Antibody variants against a Treponema Hpt domain-containing protein

The surface covered by this antibody Fv, on an Hpt domain-containing protein from Treponema, consisted of a short loop, the helices on either side of it, and an asparagine from a helix later in the chain.

Target sequence: MDLINELKNLGADMDSALERFMGNSQLLEMMLKKFPDSIEQNSGIEQDIASGNLSNAISKSHTLKGNAGNLSVTPLYKSYTEITDFLRQGKIPEAKAKLQEILPVQNKIVETIKKYL

Starting Fv: VH: QVQLQQSGPRLVRPSQTLSLTCAISGDSISTTKAYWSWIRQSPSRGLEWLGRTIYFEQWFDDYAVSVKSRITVNPDTSRNQFTLQLNSVTPEDTALYYCARSNFNTRNPKHYFDYWGQGTLVTVSS VL: QSALTQPASVSGSPGQSITISCTGTSSEVEKLKTVSWYQQHPDKAPKVLLYEVSKRISGVSSRFSGSKSGNTASLTISGLQAEDQADYHCSSFVLGIGFVFGGGTKLTVL

The two are predicted to dock like this:
């Protein structure tokens, strides 16, 4: 049946997402299907940190926070909120730890969406 | 300011198709900031939302269950308007028909119709 | 067959306050957080007054206020004036259904 129910099982608040989209599930699904591309376009945050390019790391993490928030992908929204805040505070080990922590959930969400492409 | 101007026939025979047009000024039908809806009003049913369309890279339509099998909302970007088509009408489809706009903003969703057309009374009768 | 119930009519005298109720016919408190109120004068389209229960549209008089308790939203009009004589509709957005409207309330100013 459906992508929305599978994402609920992964912790995304799909009732909130449907409310944001005024009940338009087809539009929500189109936007969810673009989410893997957003992850890929904003990859490399750890590499940016390692090379000292914190401006890029902050920009990417903030973009992913916004995209996850608009789609109510709650686990990623919460994690990228923390990552953005840590990077802005100069708390680099904390940001790196959170990035490593979110990867399994992020990968599962991305692979789940890709099944419906 | 956004204005919605309706047109279309006011008398339709049973079993035919009701067709109404809503022309938009002060806004674009292909904006990604708005839903474009049809709503009708009758003494027996009050106000009743029928359906809507929105453009976001492509058109997305949504219809009320009560009319879903008979309704189409058609956007026309070149004329900046959208139409209602309601097939197989009966006298119970006699109503005052409105087009209306609602805002689309995922960060601050608001669920109301801010601009309305002037209304078109359509009578379905033989 | 409205999911939102309104009284058919309400009356008041100039200067009084009146309240129009809008009750969900099931336990839908979350859905009442999106309640909007519309004023409709004869031969005119509805005009939105309030949204999200109590938020006033810009330019709408502070005489119009909204509240809710349980599954009932209320529109209160204070300092009633002759031009307030109109039909009033509540509306809510319901996931899976779309927009629903109450049956409407005719306000008479005596």

Numbering is sequential along each chain and follows no antibody scheme. The target loop comprised M22, G23 and N24, with L18, E19, R20 and F21 leading into it and Q26, L27, M30, M31 and K34 lying beyond. All structures, and all verdicts on whether binding rose, fell or held, were computed rather than measured. Each variant was built on and compared with the best design up to that point, called the parent sequence.

1. Heavy-chain F104E put a carboxylate in place of a CDR-H3 ring that rested against target F21 and L27. In predicted binding, the mutation made the antibody inferior to the parent sequence, and it was not kept. The variant could not be placed reliably on the target, so its contacts were unknown. Presumably a charge, which is costly to strip of water, was a poor substitute for an aromatic ring on this nonpolar patch.

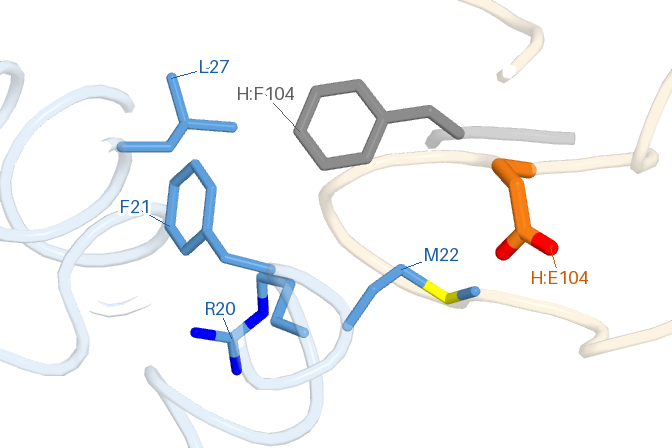
Heavy-chain F104E, with the old side chain in gray, the new one in orange, and target R20, F21, M22 and L27 in blue. Each close-up shows one of several predicted models, with close polar atoms joined by dashes; the text counts only contacts that most of the models share.

2. Light-chain F93L shrank a CDR-L3 side chain that lay over target M22 and G23. The computed consequence was strengthened binding, and this variant became the parent sequence. The leucine kept M22 but no longer reached G23. Elsewhere, heavy-chain Y35 settled against target N24 and light-chain L95 against target D15, while heavy-chain R52 and Q58 lost their packing against target M22 and M30, respectively. A smaller hydrophobic residue may have let the target loop seat a little differently.

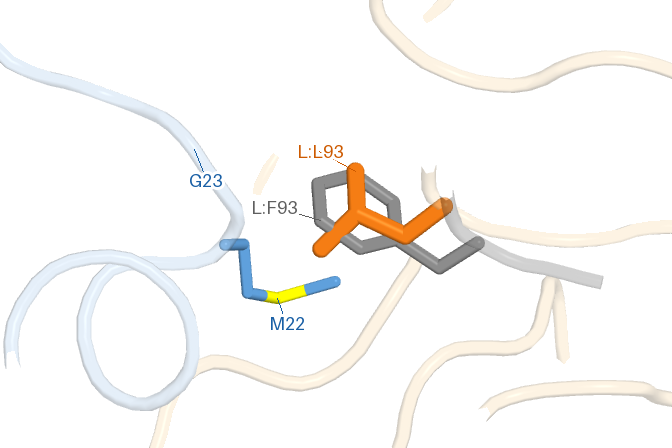
Light-chain F93L beside target M22 and G23.

3. Light-chain L95H, also in CDR-L3, replaced the leucine lying along target D15, L18 and E19. With this mutation, predicted binding came out far weaker than for the parent sequence, so the leucine stayed. No dependable model of the complex emerged. The flat, polar imidazole probably could not reproduce the leucine's fit against L18 and the aliphatic parts of the neighbouring acidic residues.

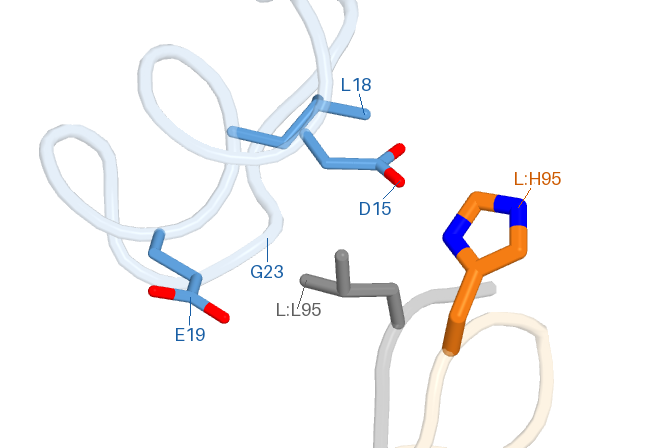
Light-chain L95H, superposed on the earlier design's pose, with target D15, L18, E19 and G23.

4. Heavy-chain F56L altered a CDR-H2 residue that sat against target L27, M30 and M31. It left the antibody far inferior to the parent sequence in modelled binding and was dropped. The variant's position on the target was uncertain. Since leucine is also hydrophobic, the likely loss was the reach and broad face of the ring across this side of the helix.

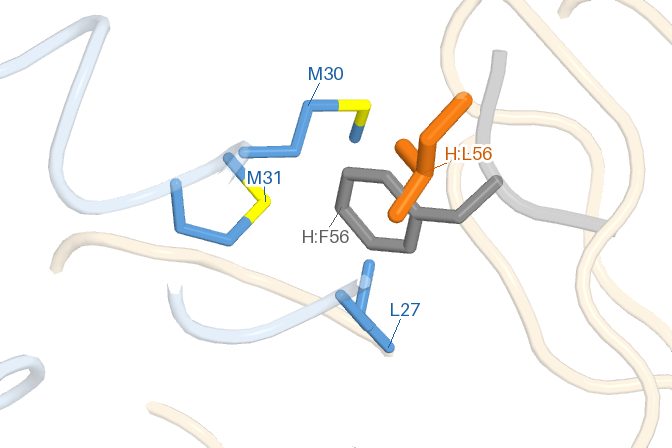
Heavy-chain F56L with target L27, M30 and M31.

5. Heavy-chain Y35D removed a CDR-H1 tyrosine that hydrogen-bonded to target N24 and the F21 backbone while leaning on M22 and N24. The predicted result was greatly weakened binding, and the tyrosine was retained. There was no trustworthy arrangement to inspect. Aspartate is probably too short to make the same hydrogen bonds, and it offers a charge where the methionine had met a ring.

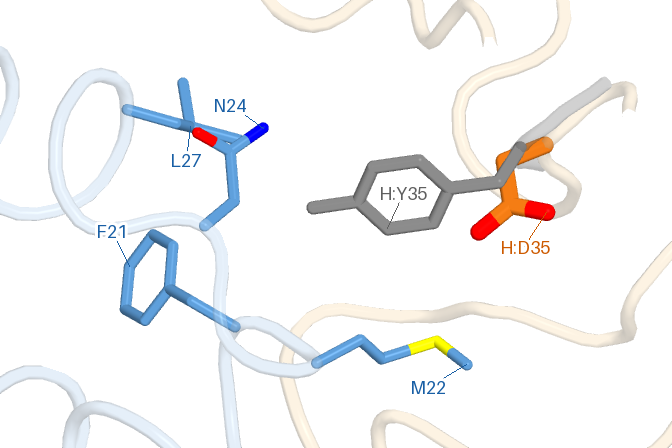
Heavy-chain Y35D, overlaid on the earlier design's pose, with target F21, M22, N24 and L27.

6. Heavy-chain T106V exchanged a hydroxyl for a methyl in CDR-H3. The threonine had touched target R20 and F21, hydrogen-bonding to N70 and, through the backbone, to R20. Computed binding came out stronger than for the parent sequence, and the mutation was carried forward. Valine kept the backbone bond and the packing, and now met N70 through van der Waals contact. The hydroxyl's hydrogen bond may not have repaid the cost of desolvating it beside F21.

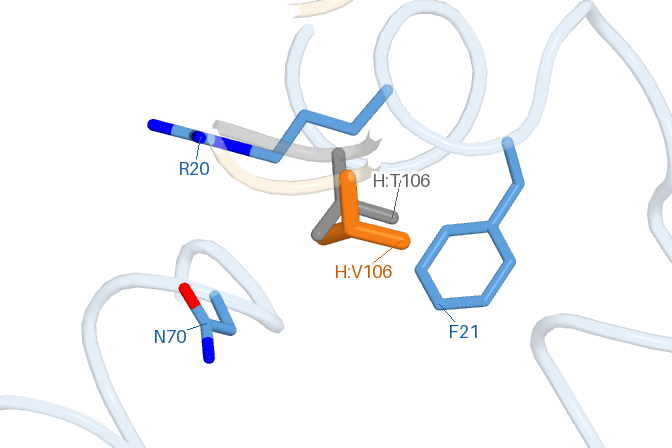
Heavy-chain T106V among target R20, F21 and N70.

7. Light-chain E30G removed a CDR-L1 side chain that had no persistent contact with the target. It made the antibody superior to the parent sequence in predicted binding and was adopted. Glycine made no lasting contact either, so the contacts did not explain the gain. Altered loop flexibility, or less repulsion from target D15 and E19, was only a possibility.

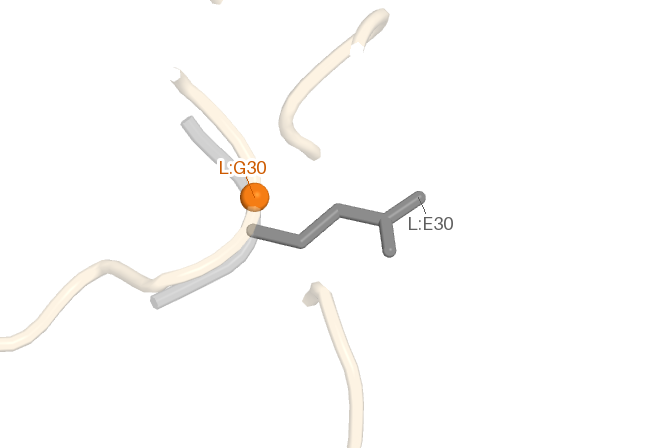
Light-chain E30G, with no target residue near enough to be drawn.

8. Heavy-chain I54V and F104M were made together. I54, in CDR-H2, had only grazed target N24, whereas F104 lay against target F21 and L27. The modelled consequence was much weaker binding, and neither mutation was kept. The complex could not be modelled with confidence. Trading a rigid ring for a flexible chain seemed the likelier cause, but the two effects could not be separated.

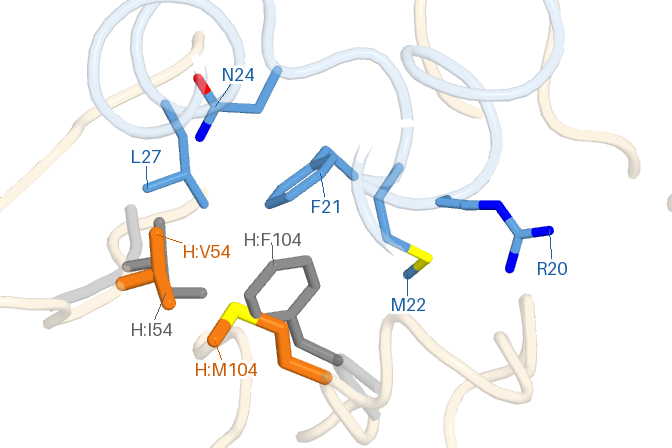
Heavy-chain F104M and I54V with target R20, F21, M22, N24 and L27.

9. Heavy-chain F104L, on its own, put a branched aliphatic side chain where the ring met target F21 and L27. Predicted binding came out far weaker than for the parent sequence, which stood unchanged. Leucine still touched F21 but had lost L27. Taken with the glutamate and methionine variants, this suggested that the site depended on the size and shape of phenylalanine, and that hydrophobicity alone was insufficient.

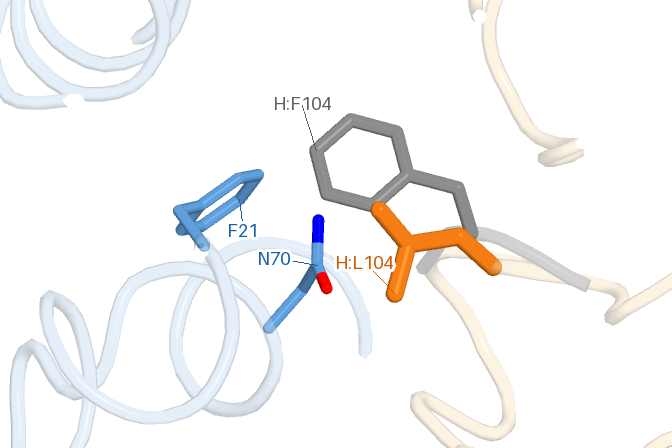
Heavy-chain F104L, with the old binder superposed on the new pose, beside target F21 and N70.

10. Heavy-chain I29V and N103P changed a CDR-H1 residue with no regular target contact and a CDR-H3 residue that just brushed target M22. The pair made the antibody superior in computed binding, and both entered the parent sequence. V29 remained out of contact and P103 still only brushed M22, but heavy-chain F104 now reached M22, while heavy-chain F56 lost target M30. Proline restricts the backbone and may have helped position F104, although neither mutation was tested alone.

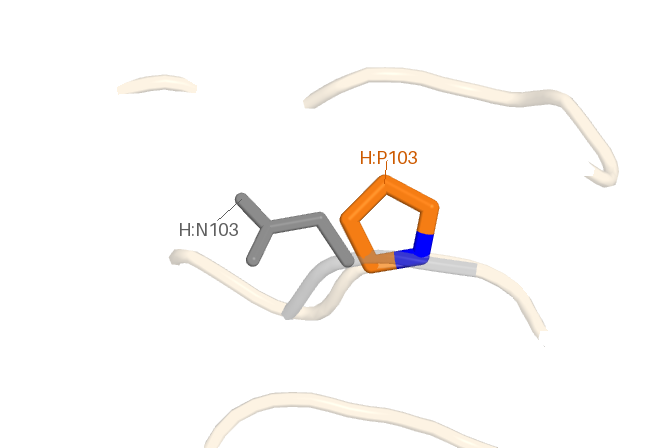
Heavy-chain N103P, with no target residue close enough to show.

11. Heavy-chain V106I was combined with light-chain K33H. The valine had contacted target R20, F21 and N70, and the CDR-L1 lysine had formed a salt bridge with target E19. Binding was predicted to be roughly preserved, and the parent sequence was left as it was. Isoleucine reproduced the valine's contacts, including the backbone bond to R20, while histidine lay against E19 and hydrogen-bonded to it. Both exchanges may have been tolerated, or their effects may have cancelled.

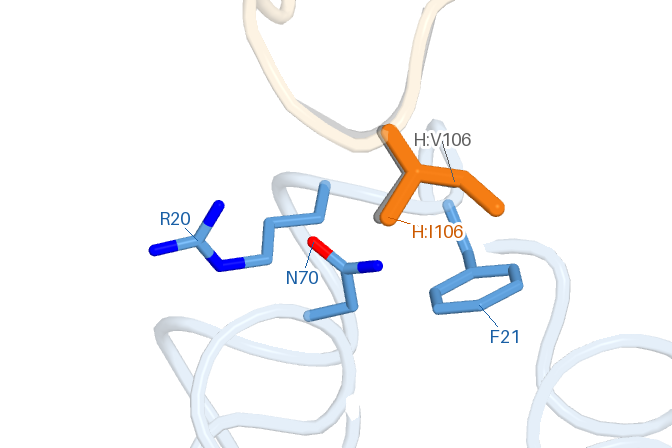
Heavy-chain V106I with target R20, F21 and N70.

12. Heavy-chain P103F placed an aromatic ring where proline made only glancing contact with target M22. Modelled binding came out far weaker than for the parent sequence, so the proline stayed. Phenylalanine also scarcely met M22, leaving no explanation in the contacts. Its bulk, or the loss of proline's constraint, might have disturbed the conformation of CDR-H3.

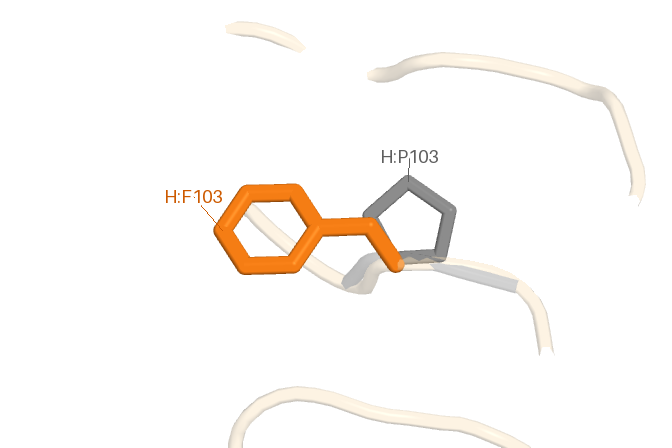
Heavy-chain P103F, with no target residue within drawing range.

13. Heavy-chain T31S trimmed a methyl from a CDR-H1 residue that did not consistently touch the target. It left the antibody on par with the parent sequence in predicted binding and was not carried forward. Serine likewise found no stable partner on the target, and so conservative a change outside the contact surface presumably mattered little.

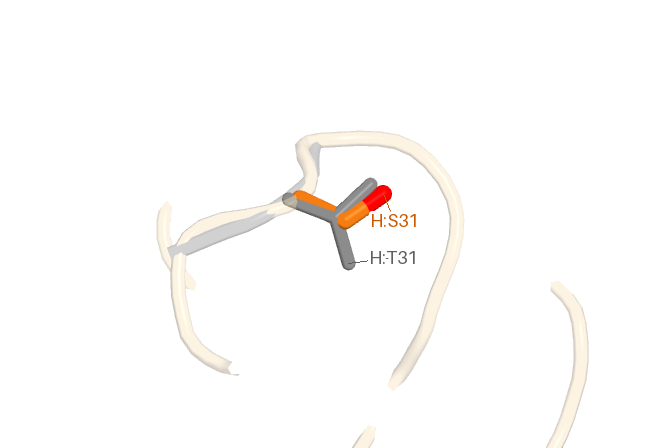
Heavy-chain T31S, with no target residue near enough to appear.

14. Heavy-chain R52L and P109N came as a pair. R52, in CDR-H2, had lain against target M22 and hydrogen-bonded to its backbone, and P109, in CDR-H3, had rested on target R20. The computed consequence was weakened binding, and both were discarded. L52 had no sustained target contact, while N109 touched and hydrogen-bonded to target E19. Heavy-chain I54 gained contact with target M22, heavy-chain D62 a hydrogen bond to target N24, and light-chain L93 contact with target E19. However, heavy-chain Y35 lost its hydrogen bonds to target F21 and N24, along with its packing against N24. The new contacts apparently did not make up for the disrupted bonding around the loop, though neither mutation could be blamed alone.

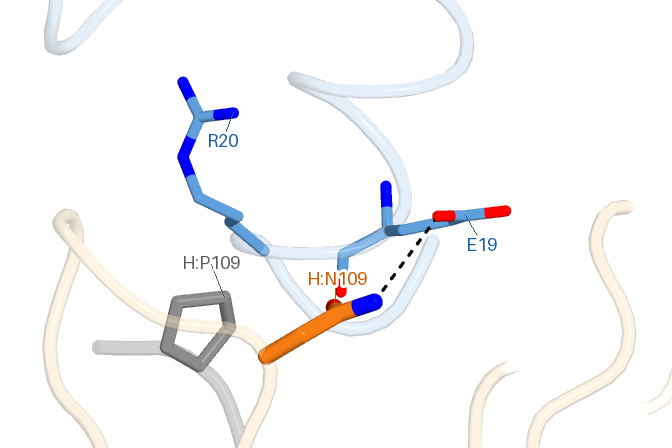
Heavy-chain P109N beside target E19 and R20.

The best design overall was variant 10, carrying heavy-chain I29V, N103P and T106V with light-chain E30G and F93L. Its predicted binding was far better than that of the starting Fv, and its interface was modelled with confidence.

Final Fv: VH: QVQLQQSGPRLVRPSQTLSLTCAISGDSVSTTKAYWSWIRQSPSRGLEWLGRTIYFEQWFDDYAVSVKSRITVNPDTSRNQFTLQLNSVTPEDTALYYCARSPFNVRNPKHYFDYWGQGTLVTVSS VL: QSALTQPASVSGSPGQSITISCTGTSSEVGKLKTVSWYQQHPDKAPKVLLYEVSKRISGVSSRFSGSKSGNTASLTISGLQAEDQADYHCSSLVLGIGFVFGGGTKLTVL

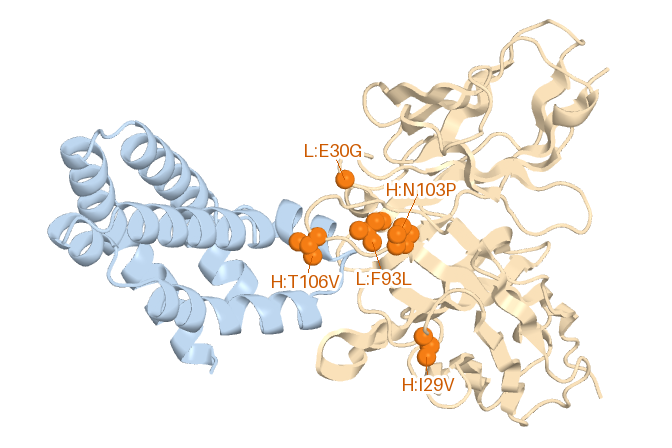
The whole final complex, with the target in pale blue, the binder in pale orange, and side chains that differ from the start as orange spheres.

The predictions favored a binder that enclosed target M22, here with heavy-chain Y35, R52, F104 and H111 and light-chain L93 and F99, and that hydrogen-bonded to the nearby backbone through Y35 and R52. On the flanking helices they favored phenylalanine at heavy-chain 56 and 104, leucine at light-chain 95, and a nonpolar, beta-branched residue at heavy-chain 106. Leucine was preferred to phenylalanine at light-chain 93, so the value of a ring depended on its position. Heavy-chain F60 against target Q26, L27 and M30, and salt bridges from heavy-chain E57 to target K34 and from light-chain K33 to target E19, also belonged to the interface, but their individual importance was not established. Away from the main contacts, the predictions favored glycine at light-chain 30, and proline at heavy-chain 103 together with valine at heavy-chain 29. They argued against acidic residues at heavy-chain 35 or 104, aliphatic replacements at heavy-chain 56 or 104, histidine at light-chain 95, phenylalanine at heavy-chain 103, and giving up heavy-chain R52 and P109 together.